Fitting a Helical Minibinder to Halocin-S8

An acidic surface mixed with greasy patches poses a chemical problem: a binder must cover the nonpolar groups without stranding carboxylates away from water or a partner. The site considered here, on Halocin-S8 from Paenibacillus, is such a surface, and the binder is a two-helix protein of 66 residues. All structures and binding changes come from a computer model's assessment of predicted interfaces, not from measurement.

Target sequence: MISTLNHVIKLLIPPHNNFSATDLVEHMGSVIYGEEASSIRDIIYEVPESLRTIILLIDFDTELSMNGVFGFLENATGKYLNETIAALKLIRAEEDSSIMEGIRGLIEGINFNGKIKLEQYQVTPFEERHDINKRLLERIKELADGLYIYSIDRDIFEYLIGYLSDNWIVLLQELKDVRK

Starting binder: SEKRRRKVRNMIMRIIFVLLKIDYQLKQIRKNIDSDDAAEKLESIKSSLENVEKLIEKLIEEVKKL

Each mutant is built from, and compared with, the working design, the best so far. Substituted residues always belong to the binder.

The first mutant is R9F. Arg9 hydrogen-bonds to the target's Thr22 and forms a salt bridge with its Glu158. The predicted effect is strongly negative. No reliable bound arrangement emerges, plausibly because a phenyl ring can replace neither polar interaction.

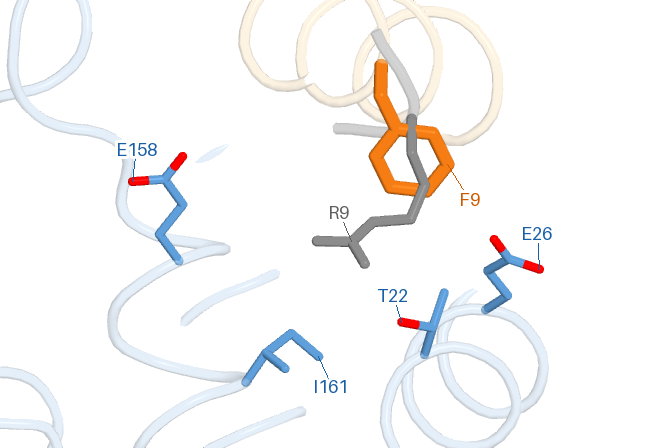
R9F near the target's Thr22, Glu26 and Glu158, with the old side chain gray, the new one orange and target residues blue. The close-ups each come from a single predicted structure, whose polar contacts are dashed; the text follows the consensus of the predictions, so the two can differ.

Y24N replaces a tyrosine that rests against the target's Ala37. Predicted affinity rises, and the substitution enters the working design. Asn24 only grazes the target's Tyr33 and Gly34, so a small polar group may simply fit beside this loop more easily than a ring.

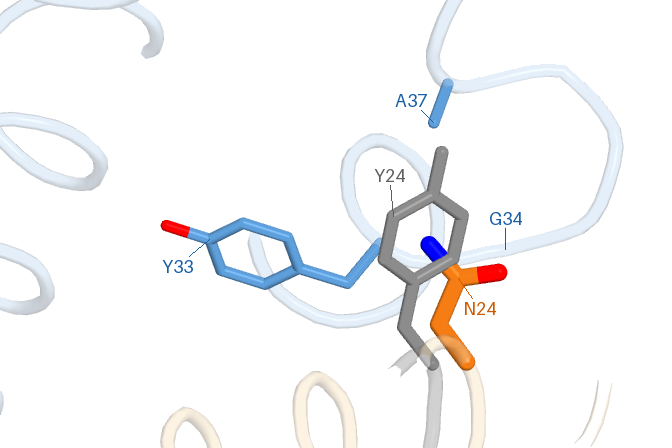
Y24N beside the target's Tyr33, Gly34 and Ala37.

In R14Y+F17G, the original Arg14 pairs with the target's Asp61 and Asp155, while Phe17 lies against its Glu26, Gly29, Tyr33, Ile58 and Phe157. Predicted affinity falls steeply, and the model cannot place the binder with confidence. Lost charge pairing and lost nonpolar bulk could each be responsible.

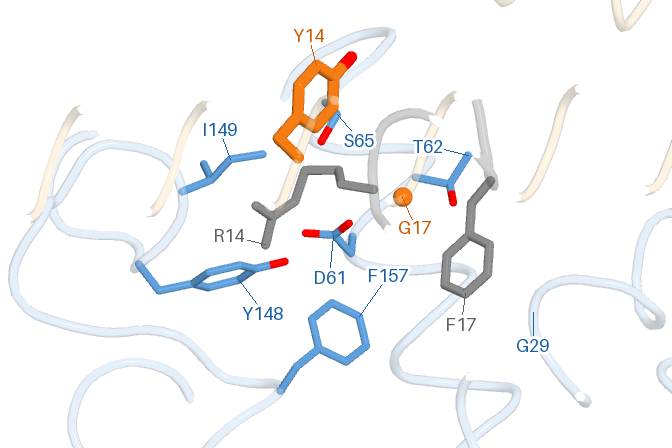
R14Y+F17G among the target's Gly29, Asp61 and Phe157.

R9Y+K54F changes Arg9, partner of the target's Thr22 and Glu158, along with Lys54, which has no stable contact. The result is a large negative predicted effect. Tyr9 hydrogen-bonds to the target's Glu26 and Phe54 meets its Asn67, but the binder's Asn10 loses its hydrogen bond to Glu158. Together with R9F, this suggests that rings suit position 9 poorly.

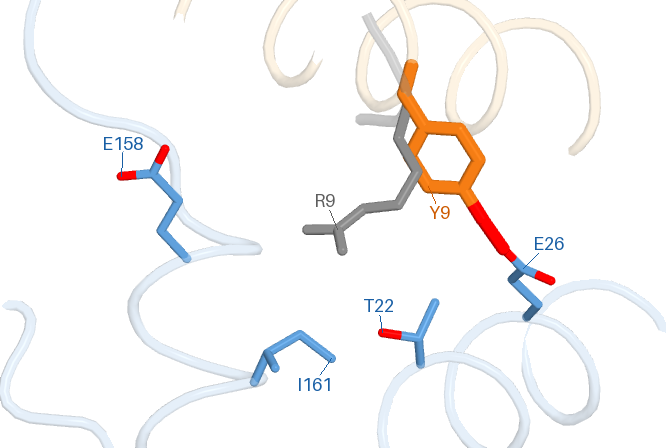
R9Y near the target's Thr22, Glu26 and Glu158.

M13R exchanges a methionine lying against the target's Val25, Glu26 and Phe157. Here predicted affinity falls sharply. Arg13 retains only Phe157, the binder's Asn10 and Arg14 slip off that ring, and Arg9 loses its salt bridge. In this background, the arginine appears to unsettle its neighbors.

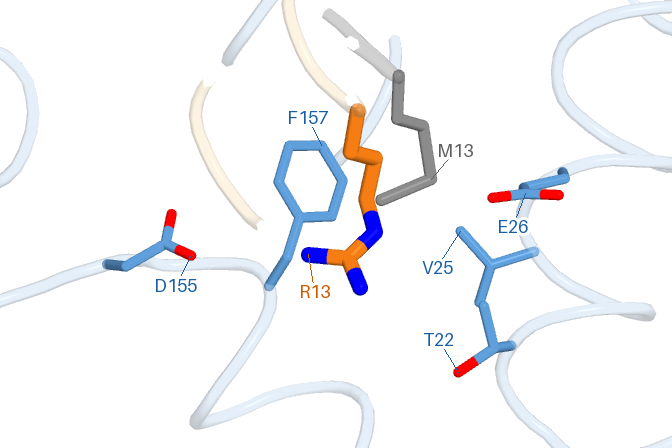
M13R with the target's Val25, Glu26 and Phe157.

M13R+R30K alters the same methionine and also Arg30, which holds no lasting contact. The predicted effect is again strongly negative. Arg13 now forms a salt bridge with the target's Glu26, yet the same neighboring contacts vanish, so that ion pair alone seems insufficient.

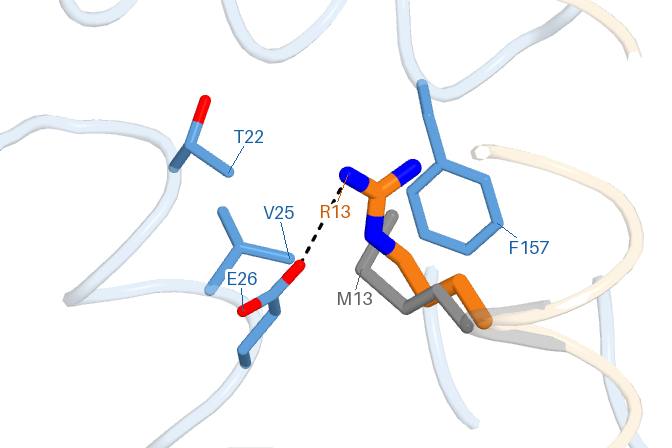
M13R near the target's Thr22, Val25, Glu26 and Phe157.

In R6Y+K54Q, the outgoing Arg6 forms a salt bridge with the target's Glu158, and Lys54 has no regular partner. Predicted affinity falls. Tyr6 only brushes Glu158, and Gln54 stays clear of the target. The missing ion pair is a likely cause, though both substitutions remove positive charge.

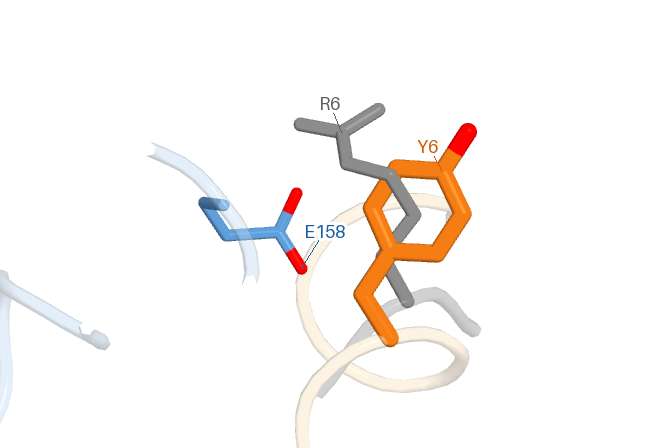
R6Y beside the target's Glu158.

M13R+E40K combines replacement of Met13, on the target's Val25, Glu26 and Phe157, with a charge reversal at Glu40, away from the interface. The predicted effect is strongly positive, and both substitutions are carried forward. Arg13 pairs with Glu26 and touches Phe157, although Arg9 loses its salt bridge. The binder's Val18 gains the target's Thr62, and its Ser48 meets Met66 and hydrogen-bonds to Asn67. Since M13R alone fares badly, E40K makes the difference in this background. Lys40 has no steady contact, so its role is unclear; it may improve overall attraction to an acidic target.

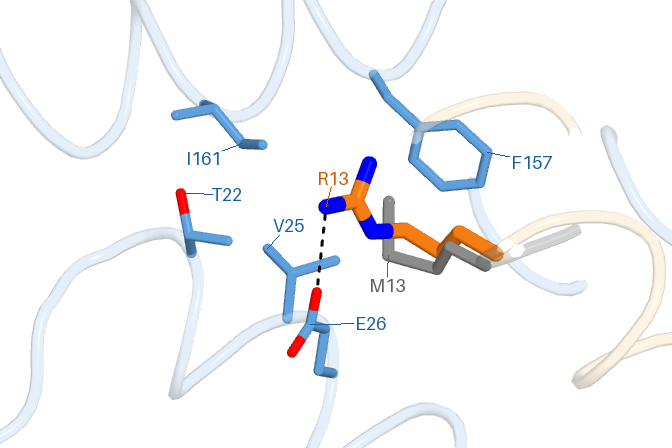
M13R among the target's Val25, Glu26, Phe157 and Ile161.

I16T+K31R changes Ile16, which lacks a steady contact, and Lys31, which pairs with the target's Glu35. Predicted affinity rises, making this the working design. Arg31 keeps the salt bridge and Thr16 remains off the interface, so the contacts neither explain the gain nor assign it to one substitution.

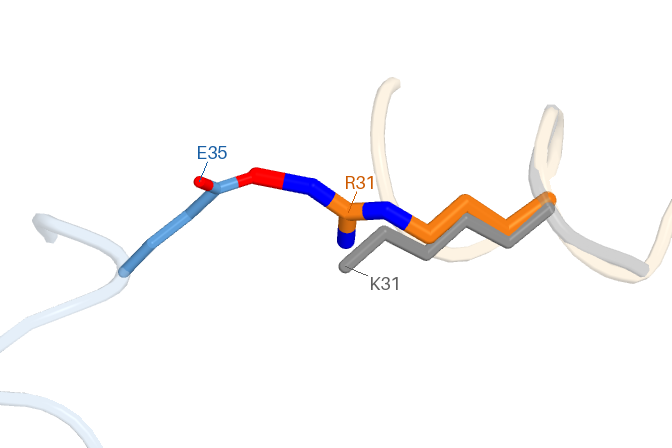
K31R beside the target's Glu35.

L42A+K58R alters two second-helix residues, neither in regular contact with the target. A steep fall in predicted affinity follows. Arg58 reaches the target's Ser65, but the binder's Val18 loses Thr62, and Ser48 loses Met66 and Asn67. Either the new contact or the smaller side chain at position 42 may shift the helices.

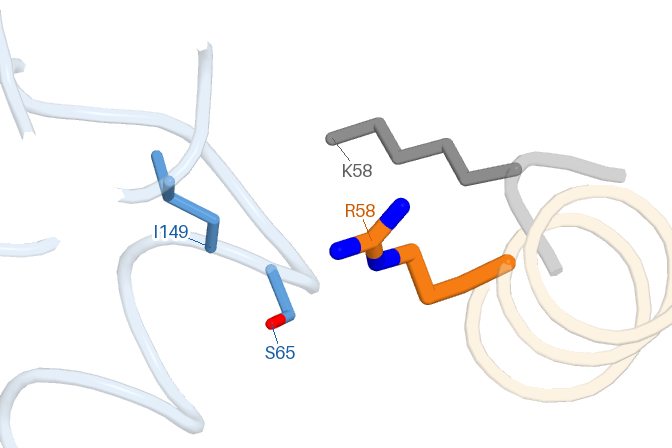
K58R near the target's Ser65 and Ile149, with the old binder overlaid on the new pose.

In K3R+R13Y, the original Lys3 skims the target's Asp153, and Arg13 engages its Glu26 and Phe157. Predicted affinity is essentially unchanged, so the working design stands. Arg3 stays peripheral, while Tyr13 hydrogen-bonds to Glu26 and touches Thr22 and Phe157. The binder's Arg9 regains its salt bridge to Glu158, perhaps offsetting the lost one.

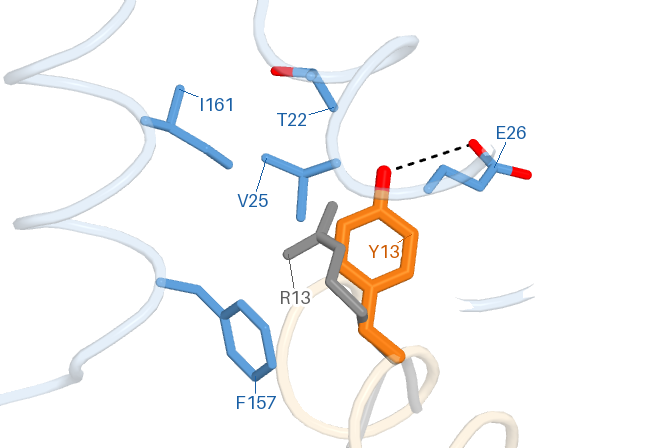
R13Y with the target's Thr22, Glu26 and Phe157.

F17M+L20I replaces Phe17, on the target's Glu26, Gly29, Ile58 and Phe157, and Leu20, on its Ser30 and Tyr33. The predicted effect is neutral, and neither substitution is kept. Met17 covers much the same patch, trading Glu26 for Val25, and Ile20 retains Ser30. Nonpolar bulk seems to matter more than aromaticity at position 17.

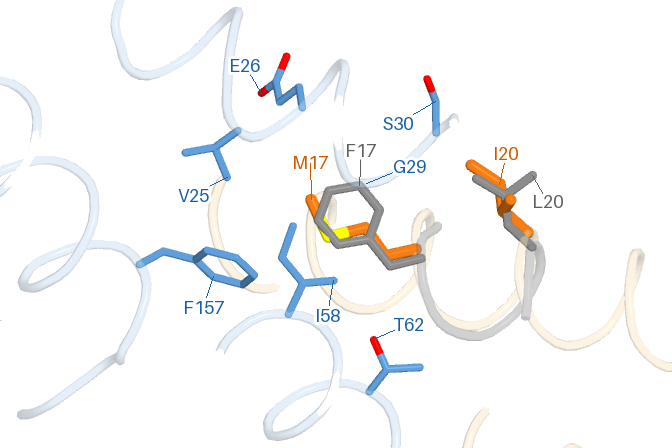
F17M+L20I against the target's Gly29, Ser30, Ile58 and Phe157.

R13A+I22T shortens Arg13, partner of the target's Glu26 and Phe157, and Ile22, which rests on its Met66. Predicted affinity hardly moves, and the mutant is set aside. Both new side chains make only glancing contact, while the binder's Asn10 gains a hydrogen bond to the target's Asp155. The Arg13 salt bridge thus appears dispensable here.

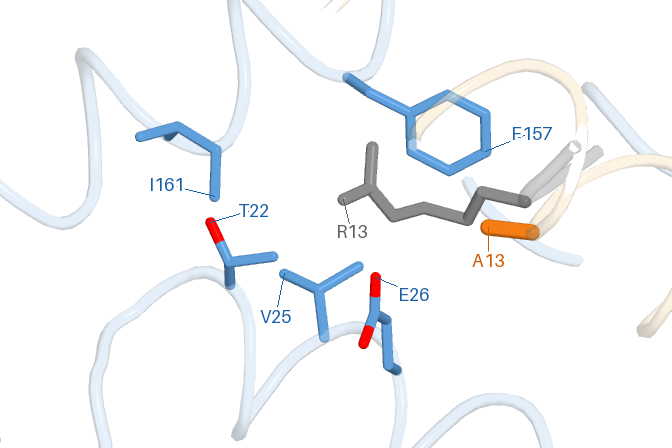
R13A near the target's Val25, Glu26 and Phe157.

K27R changes a lysine that just reaches the target's Glu35. With a negligible predicted effect, it is not adopted. Arg27 finds no stable partner, and the binder's Arg31 loses its salt bridge to Glu35, suggesting that this outlying pair contributes little.

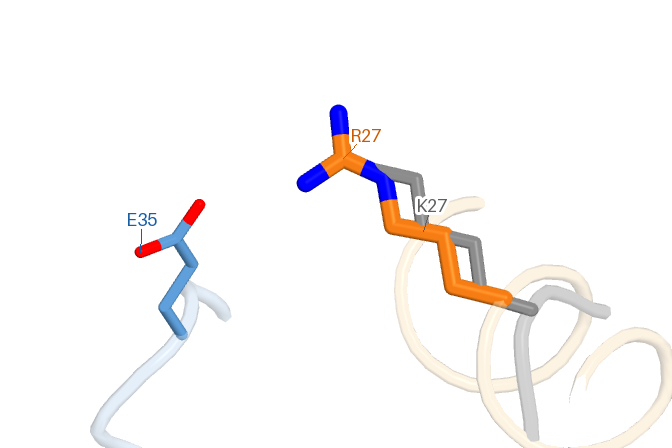
K27R near the target's Glu35.

In K21R+L55S, the outgoing Lys21 lies against the target's Tyr33, Thr62 and Met66 and pairs with Glu63, while Leu55 grazes its Ser65. Predicted affinity falls heavily. Arg21 preserves the lysine's contacts and Ser55 loses only a marginal one, so the contacts offer little explanation. Removing the leucine might loosen the binder's own fold.

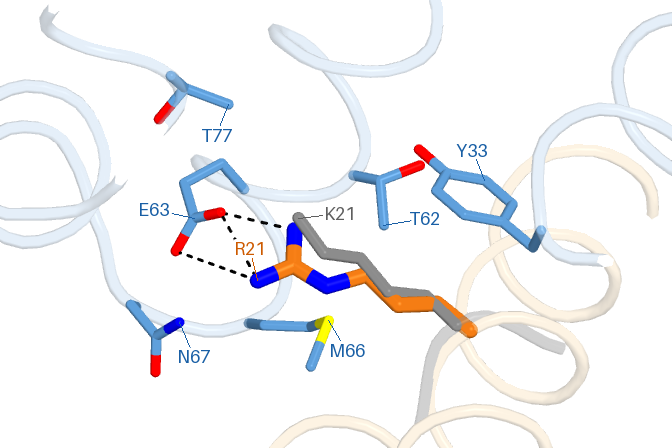
K21R among the target's Tyr33, Thr62, Glu63 and Met66.

R14S+F17L replaces Arg14, which pairs with the target's Asp61 and Asp155, and Phe17, over its Gly29, Ile58 and Phe157. The predicted effect is negative. Ser14 manages only a hydrogen bond to Asp61, while Leu17 keeps most of the ring's contacts. Since methionine is tolerated at position 17, the lost arginine is the likelier cause, although it is not tested alone.

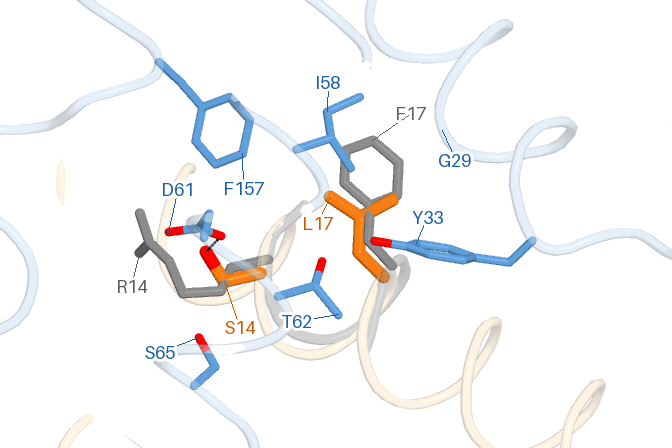
R14S+F17L with the target's Gly29, Ile58, Asp61 and Phe157.

The best design overall is M13R+I16T+Y24N+K31R+E40K, with a confidently modelled interface and much higher predicted affinity than the starting binder.

Final binder: SEKRRRKVRNMIRRITFVLLKIDNQLKQIRRNIDSDDAAKKLESIKSSLENVEKLIEKLIEEVKKL

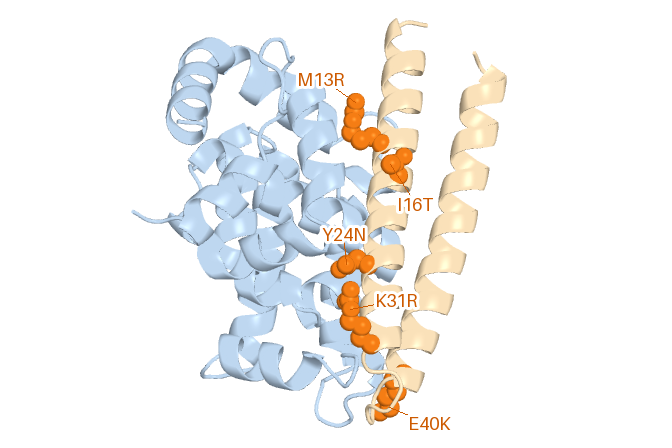
The final complex, with the target pale blue, the binder pale orange and the side chains that differ from the start as orange spheres.

The predictions favor a first helix that presents a nonpolar center flanked by positive charge. Binder position 17 calls for a large hydrophobic side chain, phenylalanine or methionine, over the target's Gly29, Ile58 and Phe157. Around it, Arg14 meets the target's Asp61 and Asp155, Lys21 meets Glu63, and Arg6 and Asn10 meet Glu158. The binder's Val18, Ile22 and Ser48 gather around the target's Met66, and position 24 prefers asparagine to tyrosine. Position 13 accepts varied side chains in designs carrying Lys40, but arginine there fares badly alongside Glu40.

The predictions weigh against rings at positions 6 and 9, and against stripping away Arg14 and Phe17 together. They also counsel caution in shrinking the second helix's Leu42 and Leu55, although each was changed only alongside another substitution.